# Mutating a minibinder against a bacterial acyl carrier protein

The starting design is a helical minibinder of 73 residues, rich in glutamate. The prediction finds no reliable way to seat it on its target, a bacterial acyl carrier protein, so it has no contacts we can trust. All structures and binding effects described here are computed, not measured.

Target sequence: MKTEIRYGINAIRELLRATGRTPGDIFTEGFDPRDVDFGLSIIWAGLLWQNRDLTVEEVGDFCDEEDGRYVALIGEATEKLISAFRRSFGLKDDEESEGKN

Starting binder: NEEEEEEEKFAKLWKKFFQLYQEIYLLLEKSPMGEELRELLREMIRAAIAGDLEEMEEVVEEMEELLEELEAQ

The two are predicted to dock like this:
Amino acid sequence: MKTEIRYGINAIRELLRATGRTPGDIFTEGFDPRDVDFGLSIIWAGLLWQNRDLTVEEVGDFCDEEDGRYVALIGEATEKLISAFRRSFGLKDDEESEGKN
Amino acid sequence: NEEEEEEEKFAKLWKKFFQLYQEIYLLLEKSPMGEELRELLREMIRAAIAGDLEEMEEVVEEMEELLEELEAQ
């Protein structure tokens, strides 16, 4: 299994659908890494860009194959999810208002 | 009760860590120095999974020191 984690807006959308938590809530409050159900969902969403048929159960089995893999993947997922939220929610409210008249 | 108090402390430490992580990340956004921050994240995750509140507190202190250093630049 390739393990490069990446969050596009579709990955964020799938994460919201799978967990029921809004992007704002995740972004401002974080998440509890002891909540493995949520943690696996975050990792899963980050891997979907390479394999759209991937299941959360398969991610869990993959984490079990090596000691410390869950921690490593959660770390990478957390870093990249925060970065992706800032890109997706980058403020463009100051977008140039050209020719408004 | 003690279990509820420990869970509240866990939640406060984790939330504070997450907020500090975001602030430091912004300061390092264009910097290759992210390896120290990444290692602190892994340490915090290990401590959180183990329920080791003392180690979580130590990581938060290290994060506060890192932020202070970055803001002094």
């Amino acid at each position: 299994m390739k393990t490069e984690i990446r969050y596009g807006i579709n990955a964020i959308r799938e994460l919201l659908r799978a967990t029921g938590r809004t992007p704002g809530d995740i972004f401002t409050e974080g998440f509890d890494p002891r909540d493995v159900d949520f943690g696996l969902s975050i990792i899963w969403a980050g891997l979907l860009w390479q394999n759209r048929d991937l299941t959360v159960e398969e991610v869990g089995d993959f984490c079990d194959e090596e000691d410390g893999r869950y921690v490593a993947l959660i770390g990478e997922a957390t870093e990249k999810l925060i970065s992706a939220f800032r890109r997706s929610f980058g403020l463009k409210d100051d977008e140039e208002s050209e020719g408004k008249n | 009760n003690e279990e509820e108090e420990e869970e509240e402390k866990f939640a406060k430490l984790w939330k504070k860590f997450f907020q500090l992580y975001q602030e430091i990340y912004l300061l390092l956004e264009k910097s290759p120095m992210g390896e120290e921050l990444r290692e602190l994240l892994r340490e915090m995750i290990r401590a959180a999974i183990a329920g080791d509140l003392e180690e979580m507190e130590e990581v938060v202190e290290e994060m506060e020191e890192l932020l202070e250093e970055l803001e002094a630049q």

Each design is made from the running best and compared with it. Mutations always refer to the binder.

## Q22E

Gln22, in the binder's first helix, has no known partner while the binder is unplaced. Swapping its amide for a carboxylate reduces predicted binding. The pose is still uncertain, so no contact explains the loss, and the start remains the running best.

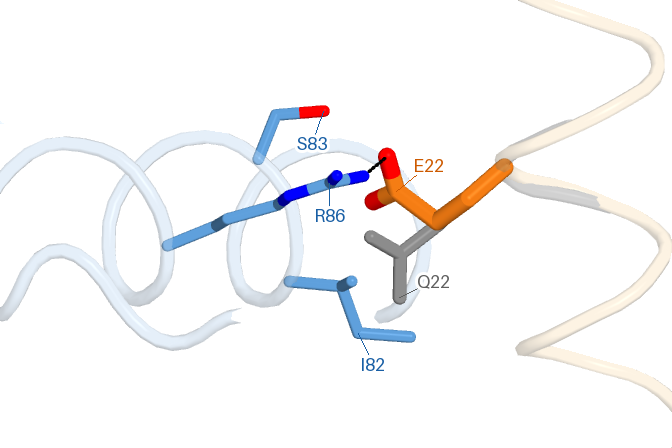
Q22E near target Ile82, Ser83 and Arg86, with the old binder laid onto the new pose, the old side chain gray, the new one orange and target residues blue. Dashes in these pictures mark polar contacts in a single prediction; the description keeps to bonds found in a majority of the models.

## R46V

Arg46, in the second helix, likewise has no assignable contact. A small, branched valine here is predicted to be tolerated, with about the same rank. With neither version docked reliably, this says little about the position, and the mutation is not kept.

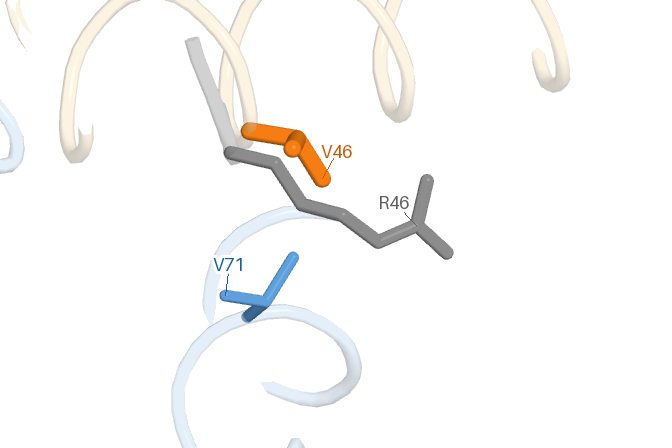
R46V beside target Val71.

## F18L/A48D

This design shrinks Phe18 in the first helix and puts a charge in place of Ala48 in the second, neither having a defined partner. It ranks lower and is dropped. The binder remains unplaced, and we cannot tell which mutation is responsible.

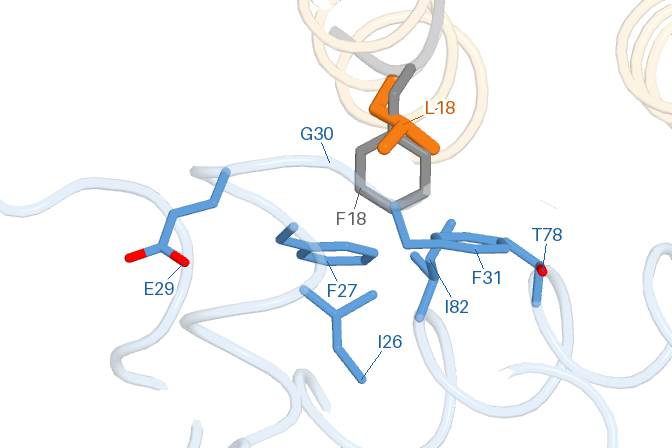
F18L with target residues including Phe27, Gly30, Phe31 and Thr78.

## R38N

Arg38, another second-helix residue without an established contact, becomes a short, neutral asparagine. The modelled interaction gets weaker. Asparagine is less comfortable in helices than arginine, but without a dependable pose that is only a guess at the cause. The start stays in place.

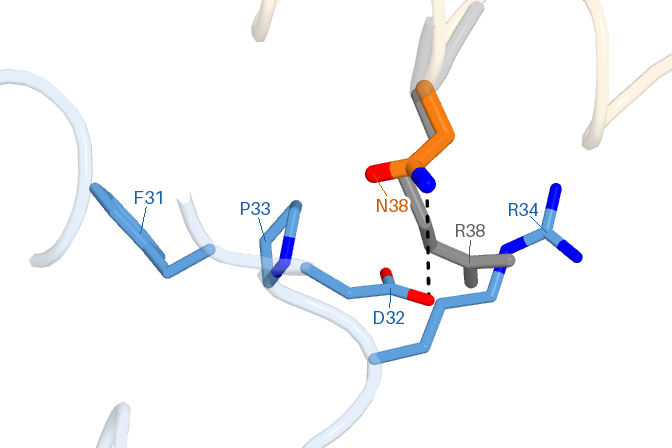
R38N near target Phe31, Asp32, Pro33 and Arg34, with the old binder laid onto the new pose.

## G51E

Gly51 lies in the loop after the second helix and has no side chain to offer the target. With glutamate here, predicted binding is improved, and the binder now takes a definite pose.

Glu51 lies against Arg34, in a target loop, and forms a salt bridge with it. Pairing opposite charges probably helps fix the binder in one orientation. This design becomes the running best.

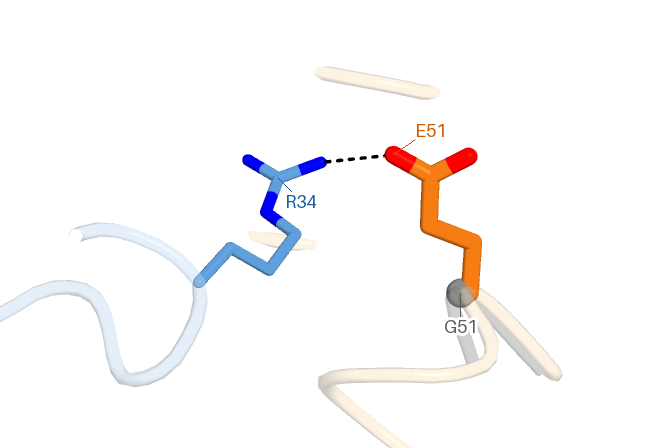
G51E and target Arg34.

## F10Y

Phe10, in the first helix, rests against the same target Arg34. Adding a hydroxyl to its ring is predicted to be advantageous.

Tyr10 touches both Asp32 and Arg34 of the target and hydrogen-bonds to each, while binder Ala48 gains contact with target Pro33. Tyrosine seems to suit this charged loop because it keeps the flat ring and adds a polar tip. F10Y is carried forward with G51E.

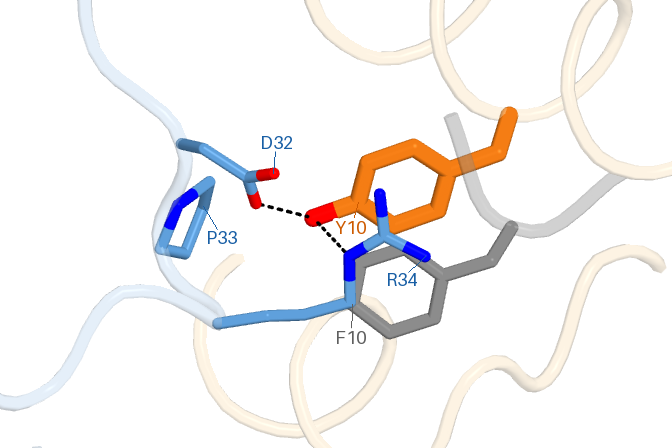
F10Y at target Asp32, Pro33 and Arg34.

## E7M

Glu7, a helical turn before Tyr10, makes another salt bridge to target Arg34. Replacing it with methionine is predicted to be severely damaging, and the binder loses its defined pose. Methionine has the length but no charge, which suggests that Glu51 alone cannot secure the arginine. Glu7 stays.

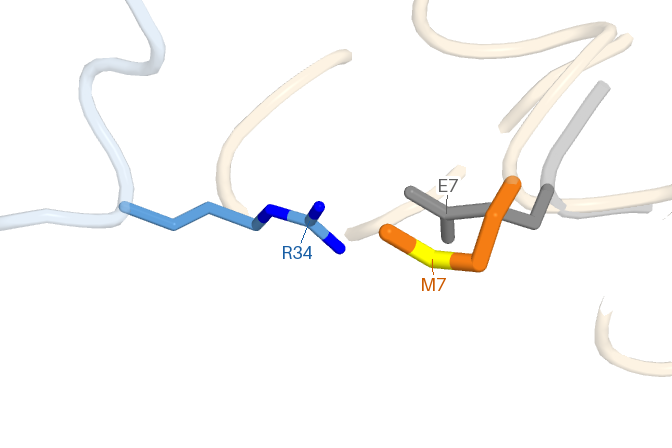
E7M and target Arg34.

## L41K

Leu41, in the second helix, sits against Gly75 and Thr78 of a target helix. With lysine here, the design ranks far lower and is discarded.

Lys41 still touches Gly75 and even hydrogen-bonds to its backbone and to Thr78. However, binder Tyr21 loses target Ile82, and binder Leu26 loses target Arg86. A charge on this close-fitting surface probably disturbs the packing by more than the new hydrogen bonds repay.

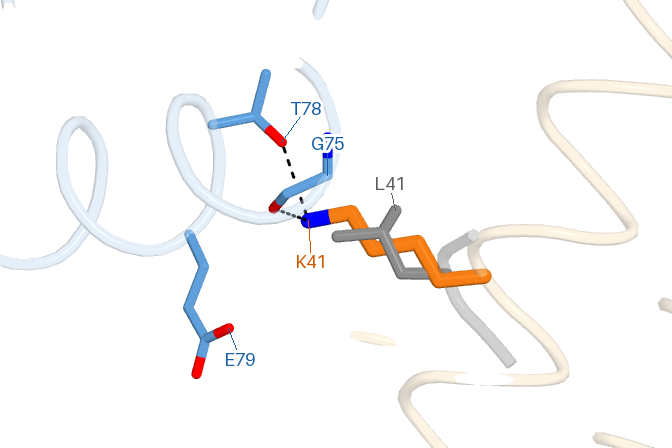
L41K with target Gly75, Thr78 and Glu79.

## E7Y/Y25K

Both mutations fall in the first helix. Glu7 pairs with target Arg34, while Tyr25 lies across target Glu79 and Ser83 and hydrogen-bonds to the serine. Predicted binding is sharply reduced, and no reliable pose survives.

As with E7M, losing the charge at position 7 may be enough to explain this, so the effect of Y25K is unknown. Neither mutation is kept.

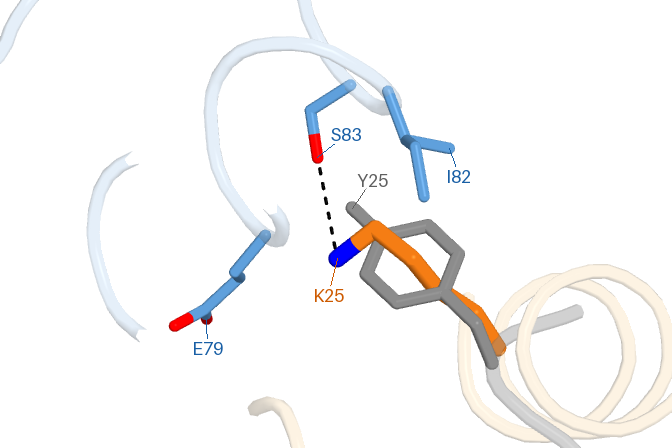
Y25K near target Glu79, Ile82 and Ser83.

## Y10F/Y21Q

This design removes the Tyr10 hydroxyl that bonds to target Asp32 and Arg34, and puts glutamine in place of Tyr21, which leans on target Ile82. The modelled interaction gets much weaker and the placement becomes uncertain, so both tyrosines stay.

The earlier G51E design held a pose with Phe10 and differs from this one only at position 21. That suggests the Tyr21 ring matters in its own right, probably by covering the nonpolar isoleucine.

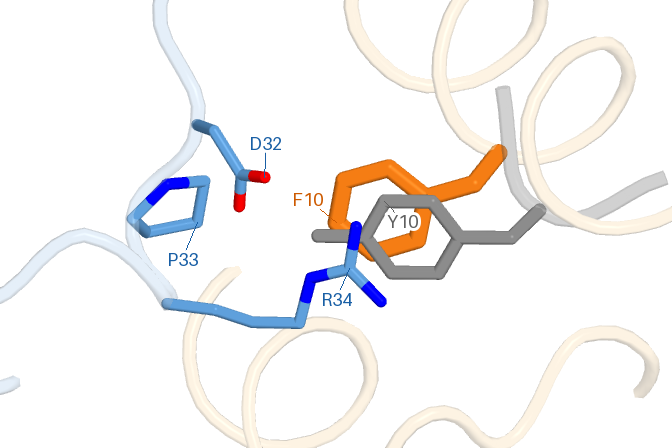
Y10F at target Asp32, Pro33 and Arg34.

## E23K

Glu23, in the first helix, makes no lasting contact with the target. Reversing its charge improves predicted binding.

Lys23 makes no lasting contact either, so the interface does not explain the gain. Trimming the binder's large negative charge may ease its approach to acidic target residues. E23K joins the running best.

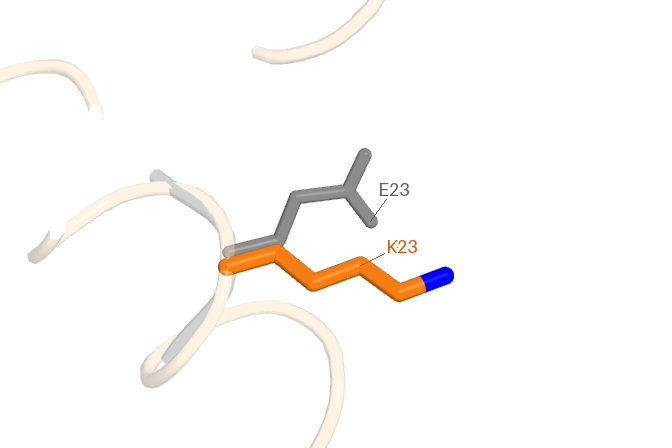
E23K, with no target residue close enough to be drawn.

## L37Y

Leu37, in the second helix, has no consistent target partner. The design with tyrosine here ranks lower and is set aside. Tyr37 only grazes target Glu79, and the larger ring may fit the binder's own structure less well than leucine does.

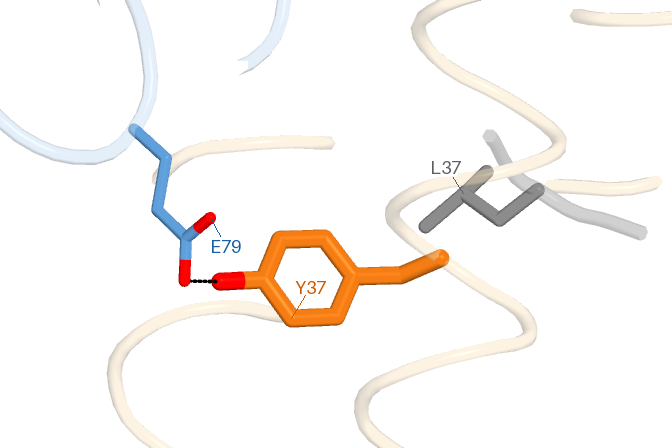
L37Y and target Glu79.

## R42I/I45V

In the second helix, Arg42 lies against target Val71, and Ile45 against Val71 and Ile74. Shortening both is predicted to be strongly damaging.

Ile42 just brushes Val71 and Gly75, while Val45 keeps both partners. Elsewhere, binder Phe18, Arg46 and Ala48 lose contact with target Phe31, Val71 and Pro33, respectively. The shorter side chains may let the interface shift, though neither can be blamed alone. The running best stands.

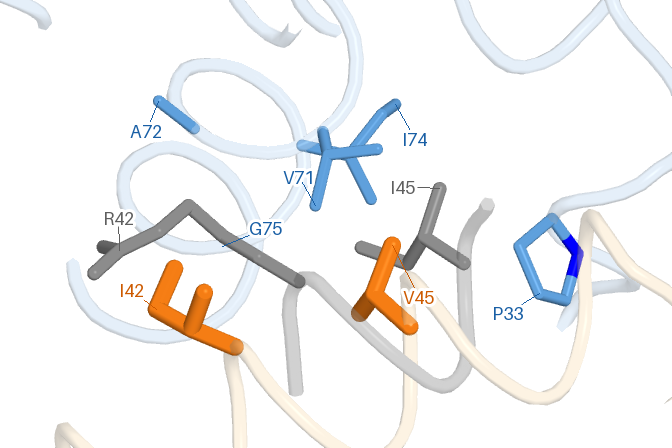
I45V and R42I with target Pro33, Val71, Ala72, Ile74 and Gly75.

## G34M/I49L

These mutations lie at opposite ends of the second helix, where Gly34 has no persistent target contact and Ile49 touches target Tyr70. The modelled interaction gets stronger.

Met34 reaches target Glu79, and Leu49 keeps Tyr70 while adding Pro33 and Arg34. Binder Arg38 stops packing against Glu79, and Ala48 leaves Pro33. Wider coverage may explain the gain, as may the better helix-forming tendency of both new residues. The credit cannot be divided, and both enter the running best.

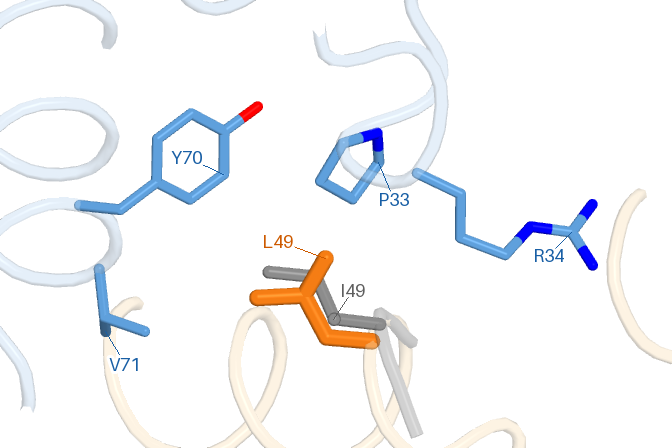
I49L among target Pro33, Arg34, Tyr70 and Val71.

## L37Y with Met34 present

Leu37 still has no regular contact with the target, but now sits a turn from Met34. This time, tyrosine greatly reduces predicted binding.

Tyr37 finds no steady partner, and Met34 loses target Glu79, against which binder Tyr25 and Arg38 now pack. The ring may crowd the methionine, which would account for a larger penalty than before. Leu37 is retained.

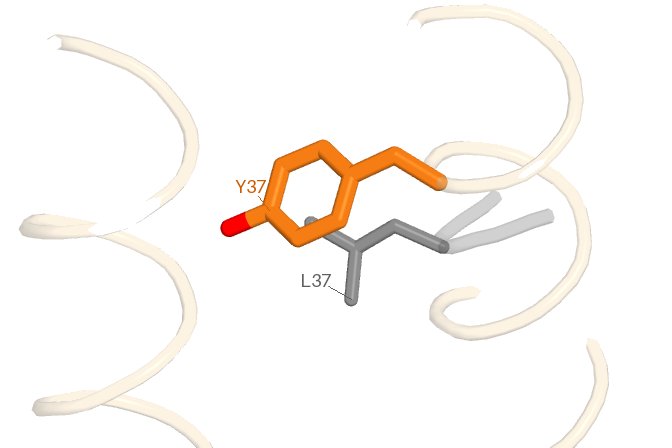
L37Y, with no target residue near enough to be drawn.

## I45L

Ile45 covers target Val71 and Ile74. Changing it to its isomer, leucine, leaves predicted binding essentially unchanged.

Leu45 keeps both partners and adds target Pro33, which binder Ala48 also regains, but Leu49 loses Pro33 and Arg34. The contacts appear to be redistributed with no net benefit, and the running best keeps Ile45.

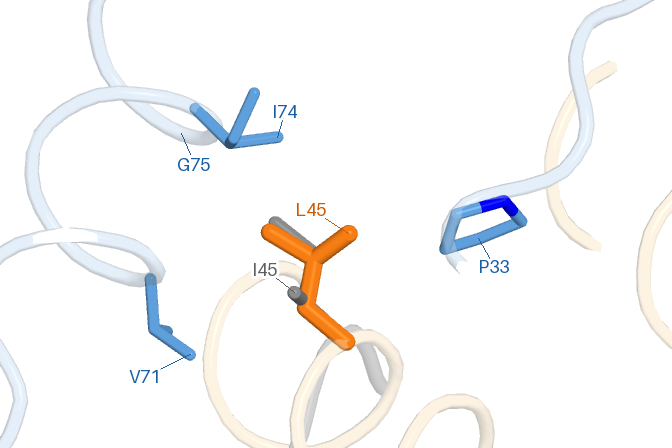
I45L with target Pro33, Val71, Ile74 and Gly75.

## Y10Q/E29D

Tyr10 packs and hydrogen-bonds with target Asp32 and Arg34, whereas Glu29, in the loop after the first helix, has no stable partner on the target. The design carrying both mutations ranks far lower and can no longer be placed reliably.

Glutamine can form hydrogen bonds but lacks the ring, making Y10Q the likelier cause, although E29D is never tested alone. Neither is adopted.

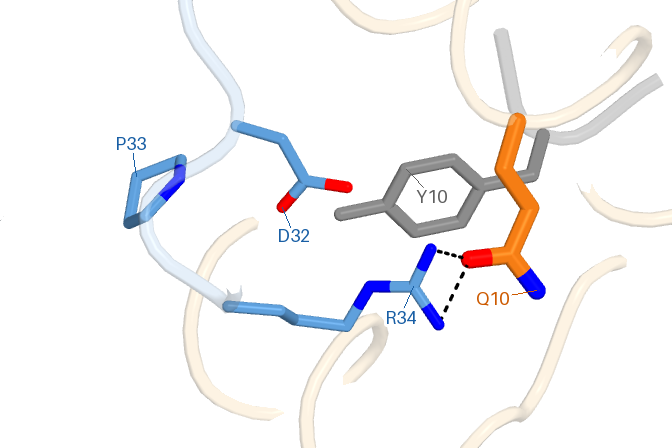
Y10Q at target Asp32, Pro33 and Arg34.

## What the target wants from a binder

The best design overall is F10Y/E23K/G34M/I49L/G51E. It ranks far higher than the start and has a confidently predicted interface.

Final binder: NEEEEEEEKYAKLWKKFFQLYQKIYLLLEKSPMMEELRELLREMIRAALAEDLEEMEEVVEEMEELLEELEAQ

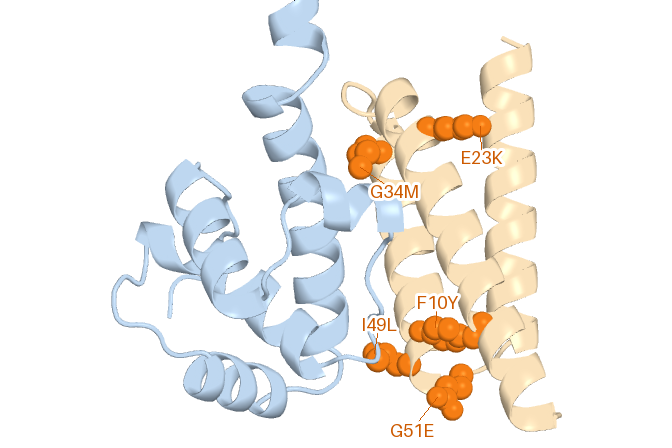
The final complex, with the target pale blue, the binder pale orange and the side chains that differ from the start as orange spheres.

At the target's Asp32–Pro33–Arg34 loop, the predictions favor acidic residues at binder positions 7 and 51 to pair with Arg34, even though Glu7 also lies near the like-charged Asp32. They favor tyrosine at position 10, for both its ring and its hydroxyl. Leu49 links this loop to target Tyr70.

Along the target helix from Val71 to Ile82, the predictions favor mostly nonpolar packing: leucine at binder position 41 over Gly75 and Thr78, isoleucine or leucine at 45 over Val71 and Ile74, and an aromatic ring at 21 over Thr78 and Ile82. Binder Arg42 and Arg46 flank Val71, while target Glu79 receives packing from Met34 and a salt bridge from Arg38.

The first helix completes the modelled interface. Trp14 and Gln22 hydrogen-bond to the backbones of target Phe31 and Phe27, Phe18 nestles against both phenylalanines, and Tyr25 and Leu26 meet target Ile82 and Arg86. These positions are less well tested. Away from the interface, lysine is preferred to glutamate at 23.

The predictions argue against removing the charge at binder position 7, losing the ring at 21 or, less certainly, at 10, placing lysine at 41 or tyrosine at 37, and shortening 42 and 45 together.